An arginine projects from one helix of the J domain of the co-chaperone protein HscB homolog from Aeromonas salmonicida, offering a binder both a positive charge and a long stem to lie against. It belongs to the site that an antibody Fv is designed to cover. None of these antibodies has been made or assayed, so every structure and outcome is a computed prediction.

The target sequence is: NHFELFGLVEGFELDTRKLADTYRQLQTQFHPDRFATAPEREQLVAVQRAAQINDAYTTLKTPLRRAEYLLSL

The starting Fv is: VH: EVQLVQSGAEVKKPGSSVKVSCKASGYTFNFYDISWVRQAPGQGLEWMGEIILNLDLTYYAQKFQGRVTITADESTSTAYMELSSLRSEDTAVYYCARPNPILKEFNYWGQGTLVTVSS VL: NFMLTQPHSVSESPGKTVTISCTRSSGSIGDNFVQWYQQRPGSAPTTVIYRTTDRPSGVPDRFSGSIDSSSNSASLTISGLKTEDEADYYCQSYDSNLSAVVFGGGTKLTVL

Predicted structure:
């Protein structure tokens, strides 16, 4: 789940600064621009990981989306 | 709970192959990767490779390229690692592990499988 | 790809503080998260630090992780050293360009 991907404890209360800091660091590692000249399989993995990171971040960063996500669990 | 249960210890002769299984439970198997890590007696941890199940892609450490094959059977939630052309220095405990796909922390490990290569 | 270099062994007395280094050979240590694992004989490794500085639930706060850009290294620091901390310790990072996991060579911690 999204909390696990970011190494966060599942729950409504979370440290939003730690969330944002982790997100920025993950973008450095997996941003598709870093792989523009890499083989196709590395580009595929980068796109996949970037999508996972962005989906989890946008879901968790706002209280409403975070609460909705918790209910879906 | 997440569990990774590996096949039992094996004794092999040089030049042969070994195939170790890793049965996963407690999670949706194809949502995660499976990595293989080995450890020779008294030595450190050595990453061998991984399978990214949802993309059907495999990556191998350069040292093992050409000798290792990592596969999976989604219907049985089981991953496999096969190492060919065995040598005495391949004697080791072989672990499967499920890394966090993003953080790459190895938070779930199998119990290990001892493979002994001797004449 | 890069290598992670650790001292072969370190030792220290109970109650003292020990630091285990993990030096990255190329690229910046800060480009990828660093994990630390503890391993006792006969057991699989267990995580004591992930995401460079974070402790999993159940790991005492006397374990801490840090990085130093100038030496291009990560460090595991164990304060208030206990005899039960005697184990092998491994750092680990990820080369996202090669989709490859990198382990350090391991450090034997002796508590005397």
């Amino acid at each position: 789940n999204h909390f696990e991907l970011f190494g966060l404890v599942e729950g409504f209360e979370l440290d939003t600064r730690k969330l944002a800091d982790t997100y920025r660091q993950l973008q450095t590692q997996f941003h598709p621009d870093r792989f523009a000249t890499a083989p196709e399989r590395e580009q595929l993995v980068a796109v996949q990981r970037a999508a996972q990171i962005n989906d989890a971040y946008t879901t968790l960063k706002t209280p409403l989306r975070r609460a909705e996500y918790l209910l879906s669990l | 709970e997440v569990q990774l249960v590996q096949s039992g210890a094996e004794v092999k002769k040089p030049g042969s192959s070994v195939k170790v299984s890793c049965k996963a439970s407690g999670y949706t198997f194809n949502f995660y990767d499976i990595s293989w890590v080995r450890q020779a007696p008294g030595q450190g941890l050595e990453w061998m490779g991984e399978i990214i199940l949802n993309l059907d892609l495999t990556y191998y450490a350069q040292k093992f390229q050409g000798r290792v094959t990592i596969t999976a059977d989604e219907s049985t939630s089981t991953a496999y690692m096969e190492l060919s052309s065995l040598r005495s220095e391949d004697t080791a405990v072989y672990y499967c592990a499920r890394p966090n796909p993003i953080l790459k922390e190895f938070n779930y490990w199998g119990q290990g499988t001892l493979v002994t290569v001797s004449s | 790809n890069f290598m992670l270099t650790q001292p072969h062994s370190v030792s220290e007395s109970p109650g003292k503080t020990v630091t285990i280094s993990c030096t990255r050979s190329s690229g910046s240590i800060g480009d990828n998260f660093v994990q630390w694992y503890q391993q006792r004989p006969g057991s699989a490794p267990t995580t004591v630090i992930y995401r460079t500085t974070d402790r999993p639930s159940g790991v005492p706060d006397r374990f801490s992780g840090s990085i130093d850009s100038s030496s291009n290294s990560a460090s595991l620091t164990i304060s208030g050293l206990k005899t039960e901390d005697e184990a092998d310790y491994y750092c680990q990072s990820y080369d996202s360009n090669l989709s490859a996991v990198v382990f350090g060579g391991g450090t034997k911690l002796t508590v005397l």

Numbering runs sequentially along each chain, without an antibody scheme. Binder residues are marked heavy or light, and the arginine is target R49. At the start, heavy D33 forms a salt bridge with it, CDR-H3 lies against target L5 and L26, and CDR-H2 follows the helix from target R41 to Q48. The light chain reaches target G7, K18 and F30, among others.

What happens with heavy N54H, in CDR-H2? The mutant ranks worse than the start and is set aside. The asparagine only grazes target Q48, and with histidine the complex cannot be modelled reliably, so the contacts offer no explanation.

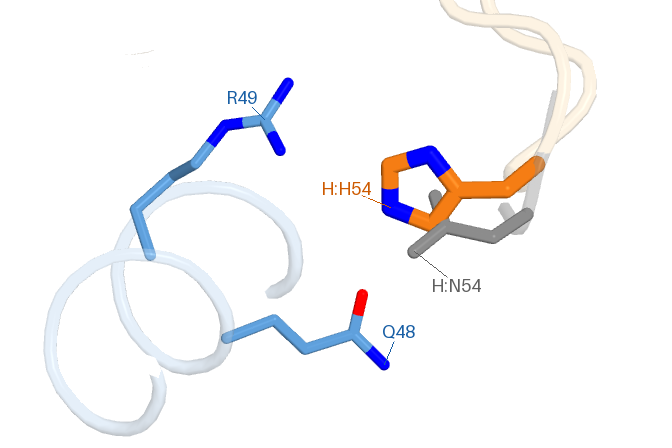
Heavy N54H is shown near target Q48 and R49, with the old side chain gray, the new one orange and the target residues blue. Each close-up shows one of several predicted models, with close polar atoms joined by dashes; the text follows the consensus of the predictions, so the two can differ.

How does the start respond to heavy P101K with light D54Y? Predicted binding is greatly reduced. In CDR-H3, heavy P101 rests on target L5 while its backbone hydrogen-bonds to target R49, and in CDR-L2, light D54 pairs with target K18. The mutant's placement is uncertain. A lysine near an arginine and the removal of a salt bridge could each be costly, but their effects cannot be separated here.

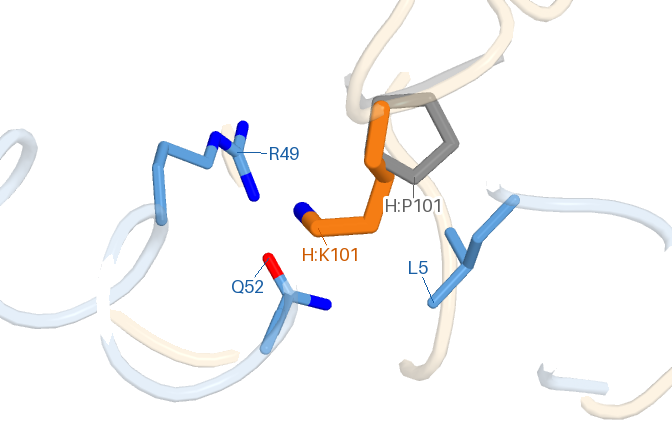
Heavy P101K is overlaid on the earlier design's pose, beside target L5, R49 and Q52.

What about light Y94R, in CDR-L3? This substitution is predicted to be beneficial, and the mutant becomes the running best. Arginine keeps the tyrosine's contact with target F30 and adds a hydrogen bond to target Q29, as suits a side chain with a greasy stem and a polar tip. Light L98 also settles against target F30, F35 and A46. These gains apparently outweigh the loss of a hydrogen bond from heavy Y59 to the backbone of target R41, and of contact between heavy I102 and target Q52.

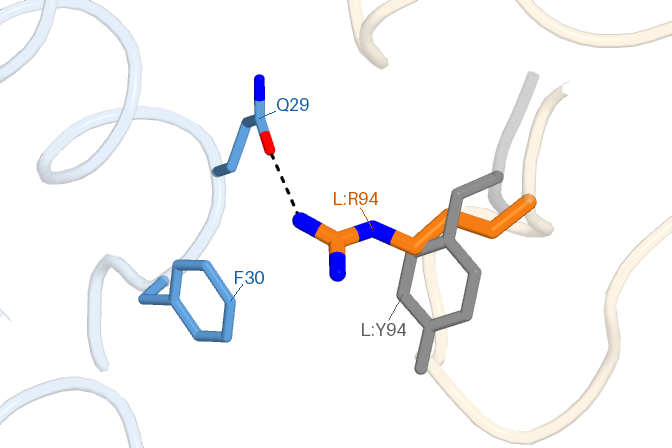
Light Y94R appears with target Q29 and F30.

Where does heavy N54L/I102L stand? It ranks better, and both leucines are carried forward. Heavy L54 lies against target Q48, which the asparagine hardly reaches. In CDR-H3, heavy L102 keeps the isoleucine's contacts with target L5, L26, R49 and I53 and adds F6, while heavy N100 gains packing against target L5 and a hydrogen bond to its backbone. Branching farther from the backbone may suit this largely nonpolar patch, though neither substitution is tried alone.

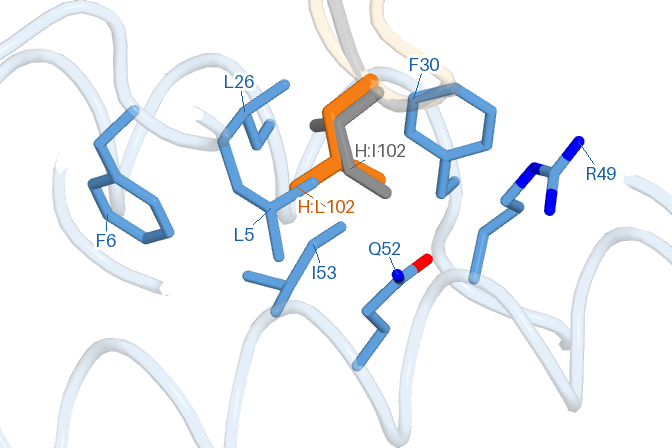
Heavy I102L is drawn among target L5, F6, L26, F30, R49, Q52 and I53.

What does heavy L55Y do in CDR-H2? The mutant is expected to be a weaker binder than the running best. Leucine spans target L44, V45 and Q48, whereas tyrosine keeps only Q48. Its neighbours suffer too: heavy I52 leaves target V45, heavy L54 leaves target Q48, and the backbone of heavy T58 loses its hydrogen bond to target R41. In this background, the larger ring seems to unsettle the loop.

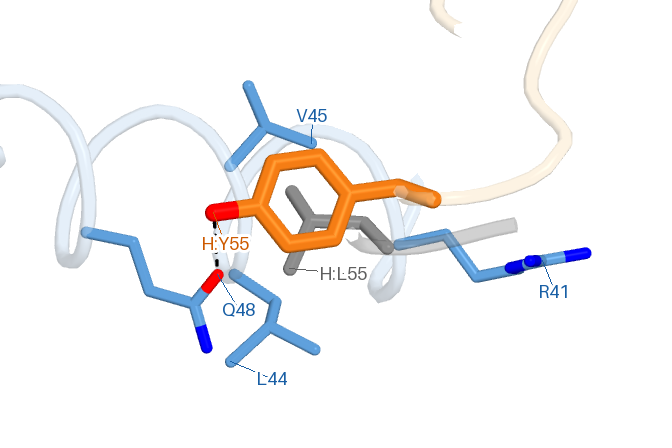
Heavy L55Y is shown with target R41, L44, V45 and Q48.

How does heavy T58W/L103T compare? It ranks far worse. Heavy position 58 bonds to target R41 through its backbone, and tryptophan preserves that bond. Heavy L103 brushes target E4 through G7 and L26, but threonine makes no lasting contact, and heavy L102 loses target F6. The leucine at heavy 103 may help support CDR-H3, although these small changes do not fully explain so large a drop, and the tryptophan may share the blame.

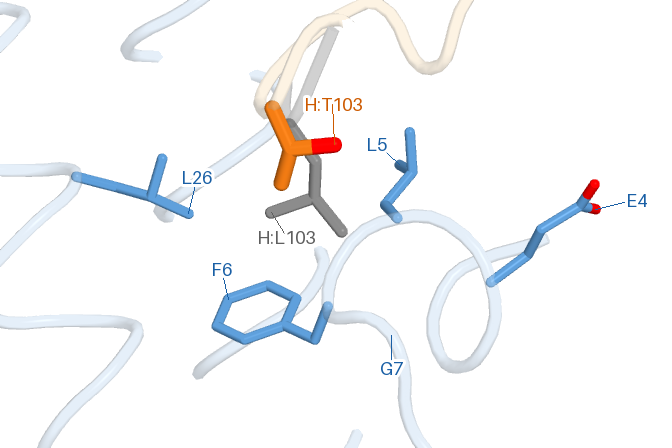
Heavy L103T appears beside target E4, L5, F6, G7 and L26.

What follows from combining heavy Y59H with light R51L? Predicted binding is improved, making this the running best. In CDR-H2, histidine trades the tyrosine's packing against target R41, E42 and V45 for a hydrogen bond to E42. In CDR-L2, leucine makes only glancing contacts, giving up the arginine's hydrogen bonds to target T22 and the backbone of F6 and G7. Heavy L102 also loses target F6. However, a positive charge disappears from beside target K18, which now hydrogen-bonds to light Y50. Relief of that repulsion may be worth more than the lost bonds, but the histidine could also be responsible.

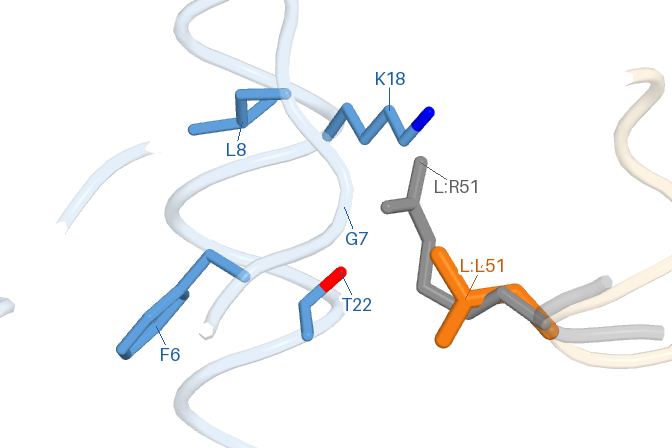
Light R51L is drawn with target F6, G7, L8, K18 and T22.

What is the effect of heavy L54T? It is predicted to be neutral, and the running best keeps its leucine. Threonine only skims target Q48 and R49, so the leucine's closer contact with Q48 appears to contribute little.

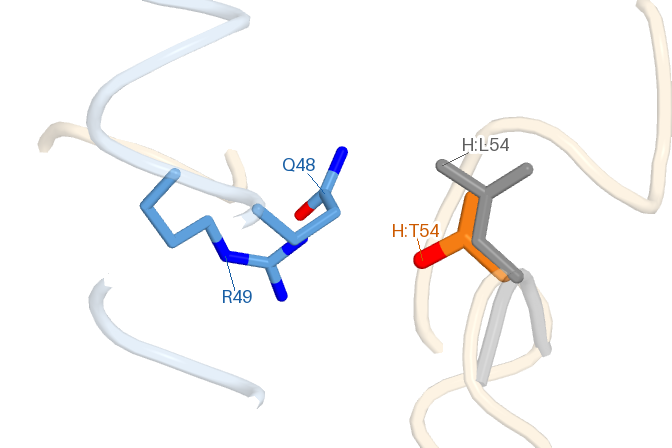
Heavy L54T is shown next to target Q48 and R49.

And heavy P101A? This substitution is predicted to be severely damaging. Proline supplies contact with target L5 and a backbone hydrogen bond to target R49, and the alanine mutant has no dependable bound arrangement. Because its ring restricts the backbone, proline may hold CDR-H3 in a shape that serves both contacts.

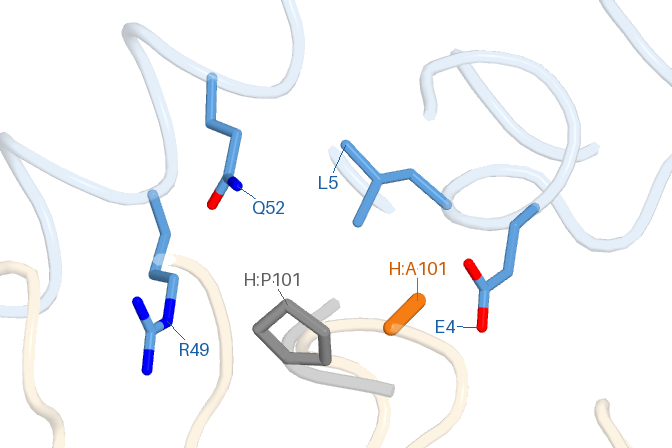
Heavy P101A is superimposed on the earlier design's pose, with target E4, L5, R49 and Q52.

How does heavy D33E/L55Y fare? Predicted binding is essentially unchanged, and the pair is not adopted. In CDR-H1, glutamate maintains the salt bridge to target R49. The tyrosine now covers target L44, V45 and Q48, as leucine does, and its backbone bonds to target R41. Heavy D56 replaces heavy T58 as another partner of that arginine, heavy L57 and H59 gain packing against target E42, and light Y50 loses its bond to target K18. Tyrosine can evidently be accommodated, perhaps because of the glutamate or the substitutions adopted since it was tried alone.

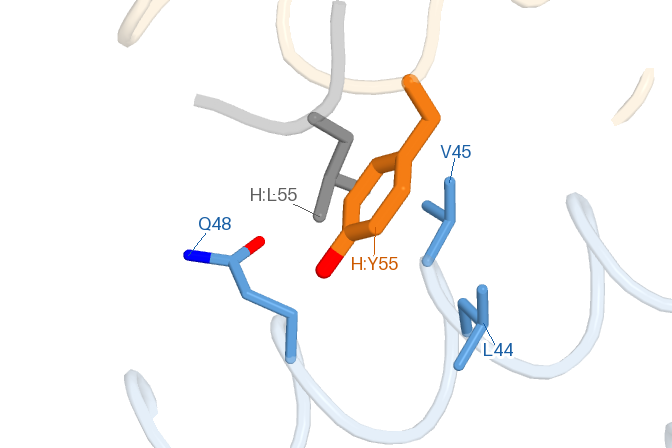
Heavy L55Y appears with target L44, V45 and Q48.

What comes of heavy I52F together with light F33S? The mutant is expected to be a much weaker binder. In the running best, heavy I52 touches target V45, and light F33 in CDR-L1 lies across target Q25, L26 and Q29. The new contacts cannot be assigned with confidence. Phenylalanine might crowd the first spot, or serine might leave the second uncovered.

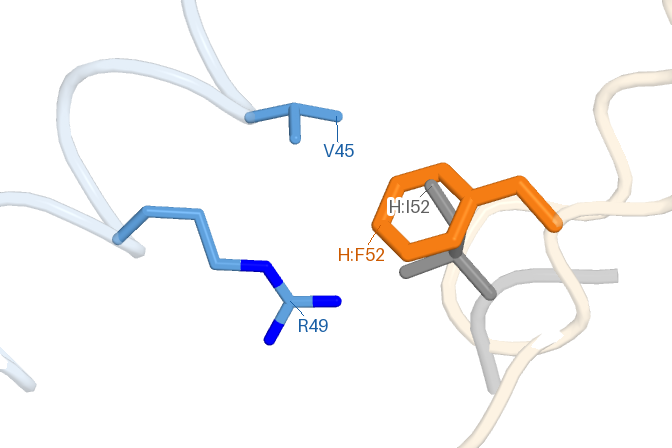
Heavy I52F is drawn beside target V45 and R49.

Where does heavy L54Y land? It ranks far worse than the running best. Tyrosine makes only faint contact with target Q48 and R49, but so does the tolerated threonine, so lost packing cannot explain the result. Since histidine also ranks worse here, a reasonable inference is that this position accommodates aromatic rings poorly.

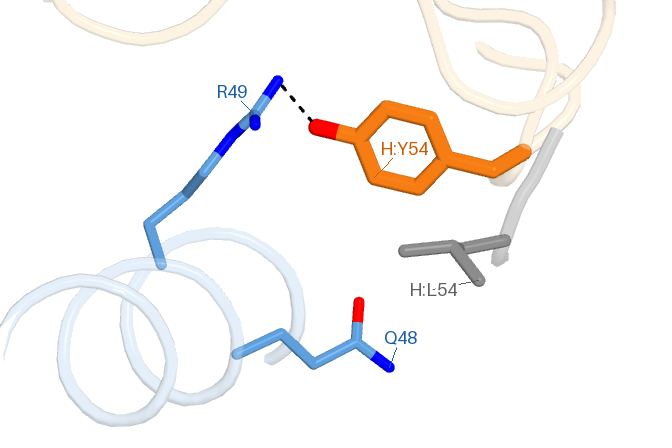
Heavy L54Y is shown near target Q48 and R49.

What about the framework substitution light Y50W? It is predicted to be strongly deleterious. Tyrosine sits against target G7 and hydrogen-bonds both to that residue's backbone and to target K18. Tryptophan retains the packing but neither bond, which suggests that the tyrosine hydroxyl, able to donate and accept, matters here.

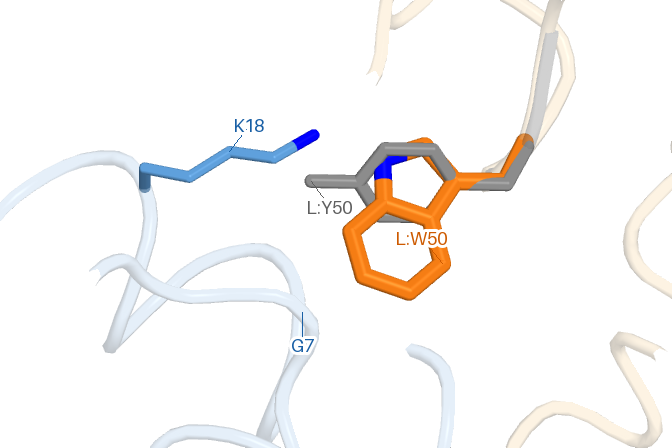
Light Y50W appears with target G7 and K18.

How does CDR-H3 take heavy P101I/L103I? Predicted binding is sharply reduced. Heavy I101 touches target L5 and R49 but lacks the proline's backbone hydrogen bond to R49. Heavy I103 meets target F6 more closely than the leucine does, and heavy Y32 gains packing against target E4. Extra contact is therefore no guarantee of a better rank. The result fits a shaping role for the proline, although the second substitution may contribute.

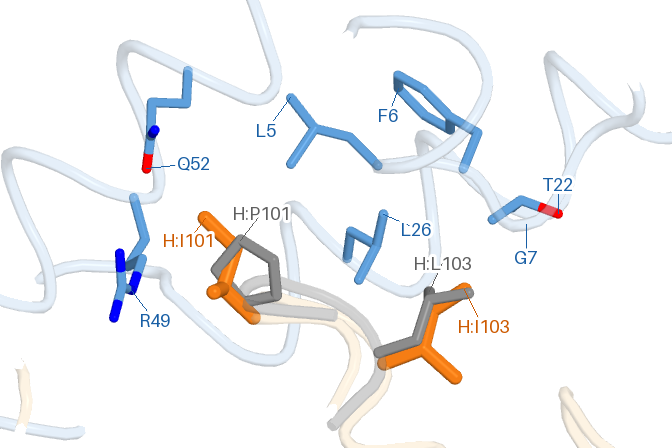
Heavy P101I/L103I is drawn among target L5, F6, G7, T22, L26, R49 and Q52.

What if heavy L55Y comes with light Y50Q? The mutant ranks far worse. Glutamine keeps the hydrogen bond to the backbone of target G7, but loses the packing there and the bond to target K18. Heavy Y55 reaches target V45 and Q48 without L44, and heavy I52 comes away from target V45. Either substitution could be at fault, but the outcome agrees with light position 50 needing both ring and hydroxyl.

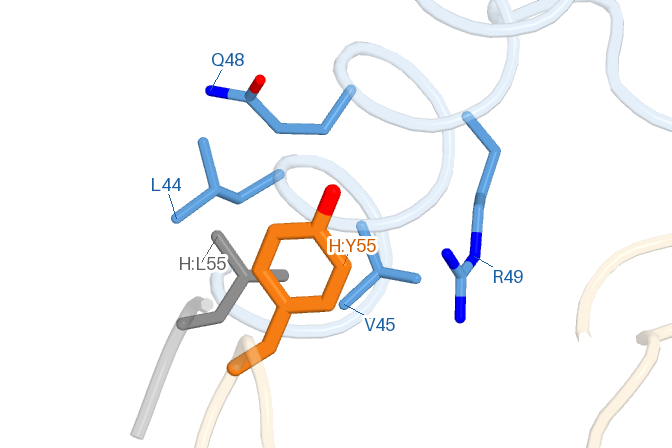
Heavy L55Y is shown alongside target L44, V45, Q48 and R49.

What does heavy R98K do when joined by light N97Y? The pair is predicted to be highly damaging. Heavy R98 in CDR-H3 forms a salt bridge with target E4, while light N97 in CDR-L3 just brushes target F35 and E42. The modelled complex is too uncertain to show what replaces these contacts. Lysine keeps the charge but may lack arginine's reach and geometry, or the tyrosine may be too bulky.

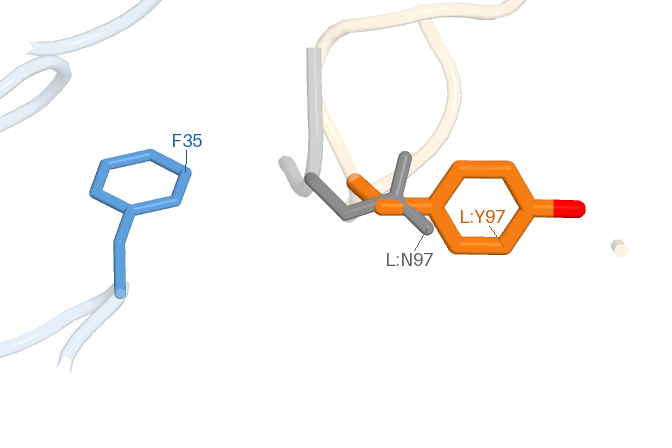
Light N97Y is placed on the earlier design's pose, next to target F35.

The best design overall carries heavy N54L/Y59H/I102L and light R51L/Y94R. It ranks far better than the start, and its interface is predicted with confidence.

Its sequence is: VH: EVQLVQSGAEVKKPGSSVKVSCKASGYTFNFYDISWVRQAPGQGLEWMGEIILLLDLTHYAQKFQGRVTITADESTSTAYMELSSLRSEDTAVYYCARPNPLLKEFNYWGQGTLVTVSS VL: NFMLTQPHSVSESPGKTVTISCTRSSGSIGDNFVQWYQQRPGSAPTTVIYLTTDRPSGVPDRFSGSIDSSSNSASLTISGLKTEDEADYYCQSRDSNLSAVVFGGGTKLTVL

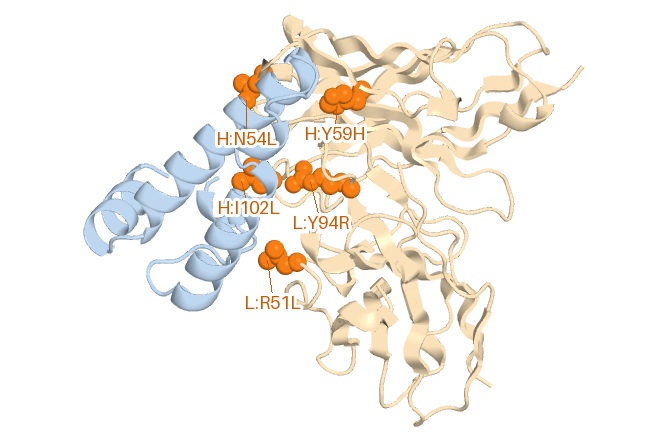
The whole final complex is shown with the target pale blue, the binder pale orange and the side chains that differ from the start as orange spheres.

The predictions favor a binder that meets target R49 in several ways: with an acid at heavy 33, the backbone of a proline at heavy 101, and a leucine at heavy 102 that also covers target L5, L26 and I53. Along target L44, V45 and Q48, they favor aliphatic side chains at heavy 52, 55 and 57, with leucine or threonine at heavy 54. Light F33 covers target Q25, L26 and Q29, while arginine at light 94 and leucine at light 98 share target F30.

Around these contacts, the preferred design gives the target's charges suitable partners: heavy R98 for target E4, heavy H59 for target E42, and light Y50 and D54 for target K18, with an uncharged residue at light 51. The predictions argue most clearly against replacing heavy P101, exchanging light Y50 for tryptophan, or putting an aromatic ring at heavy 54, and tyrosine at heavy 55 is tolerated at best. Changes at heavy 52, 58, 98 and 103 and light 33, 54 and 97 also call for caution, though that evidence comes only from paired substitutions.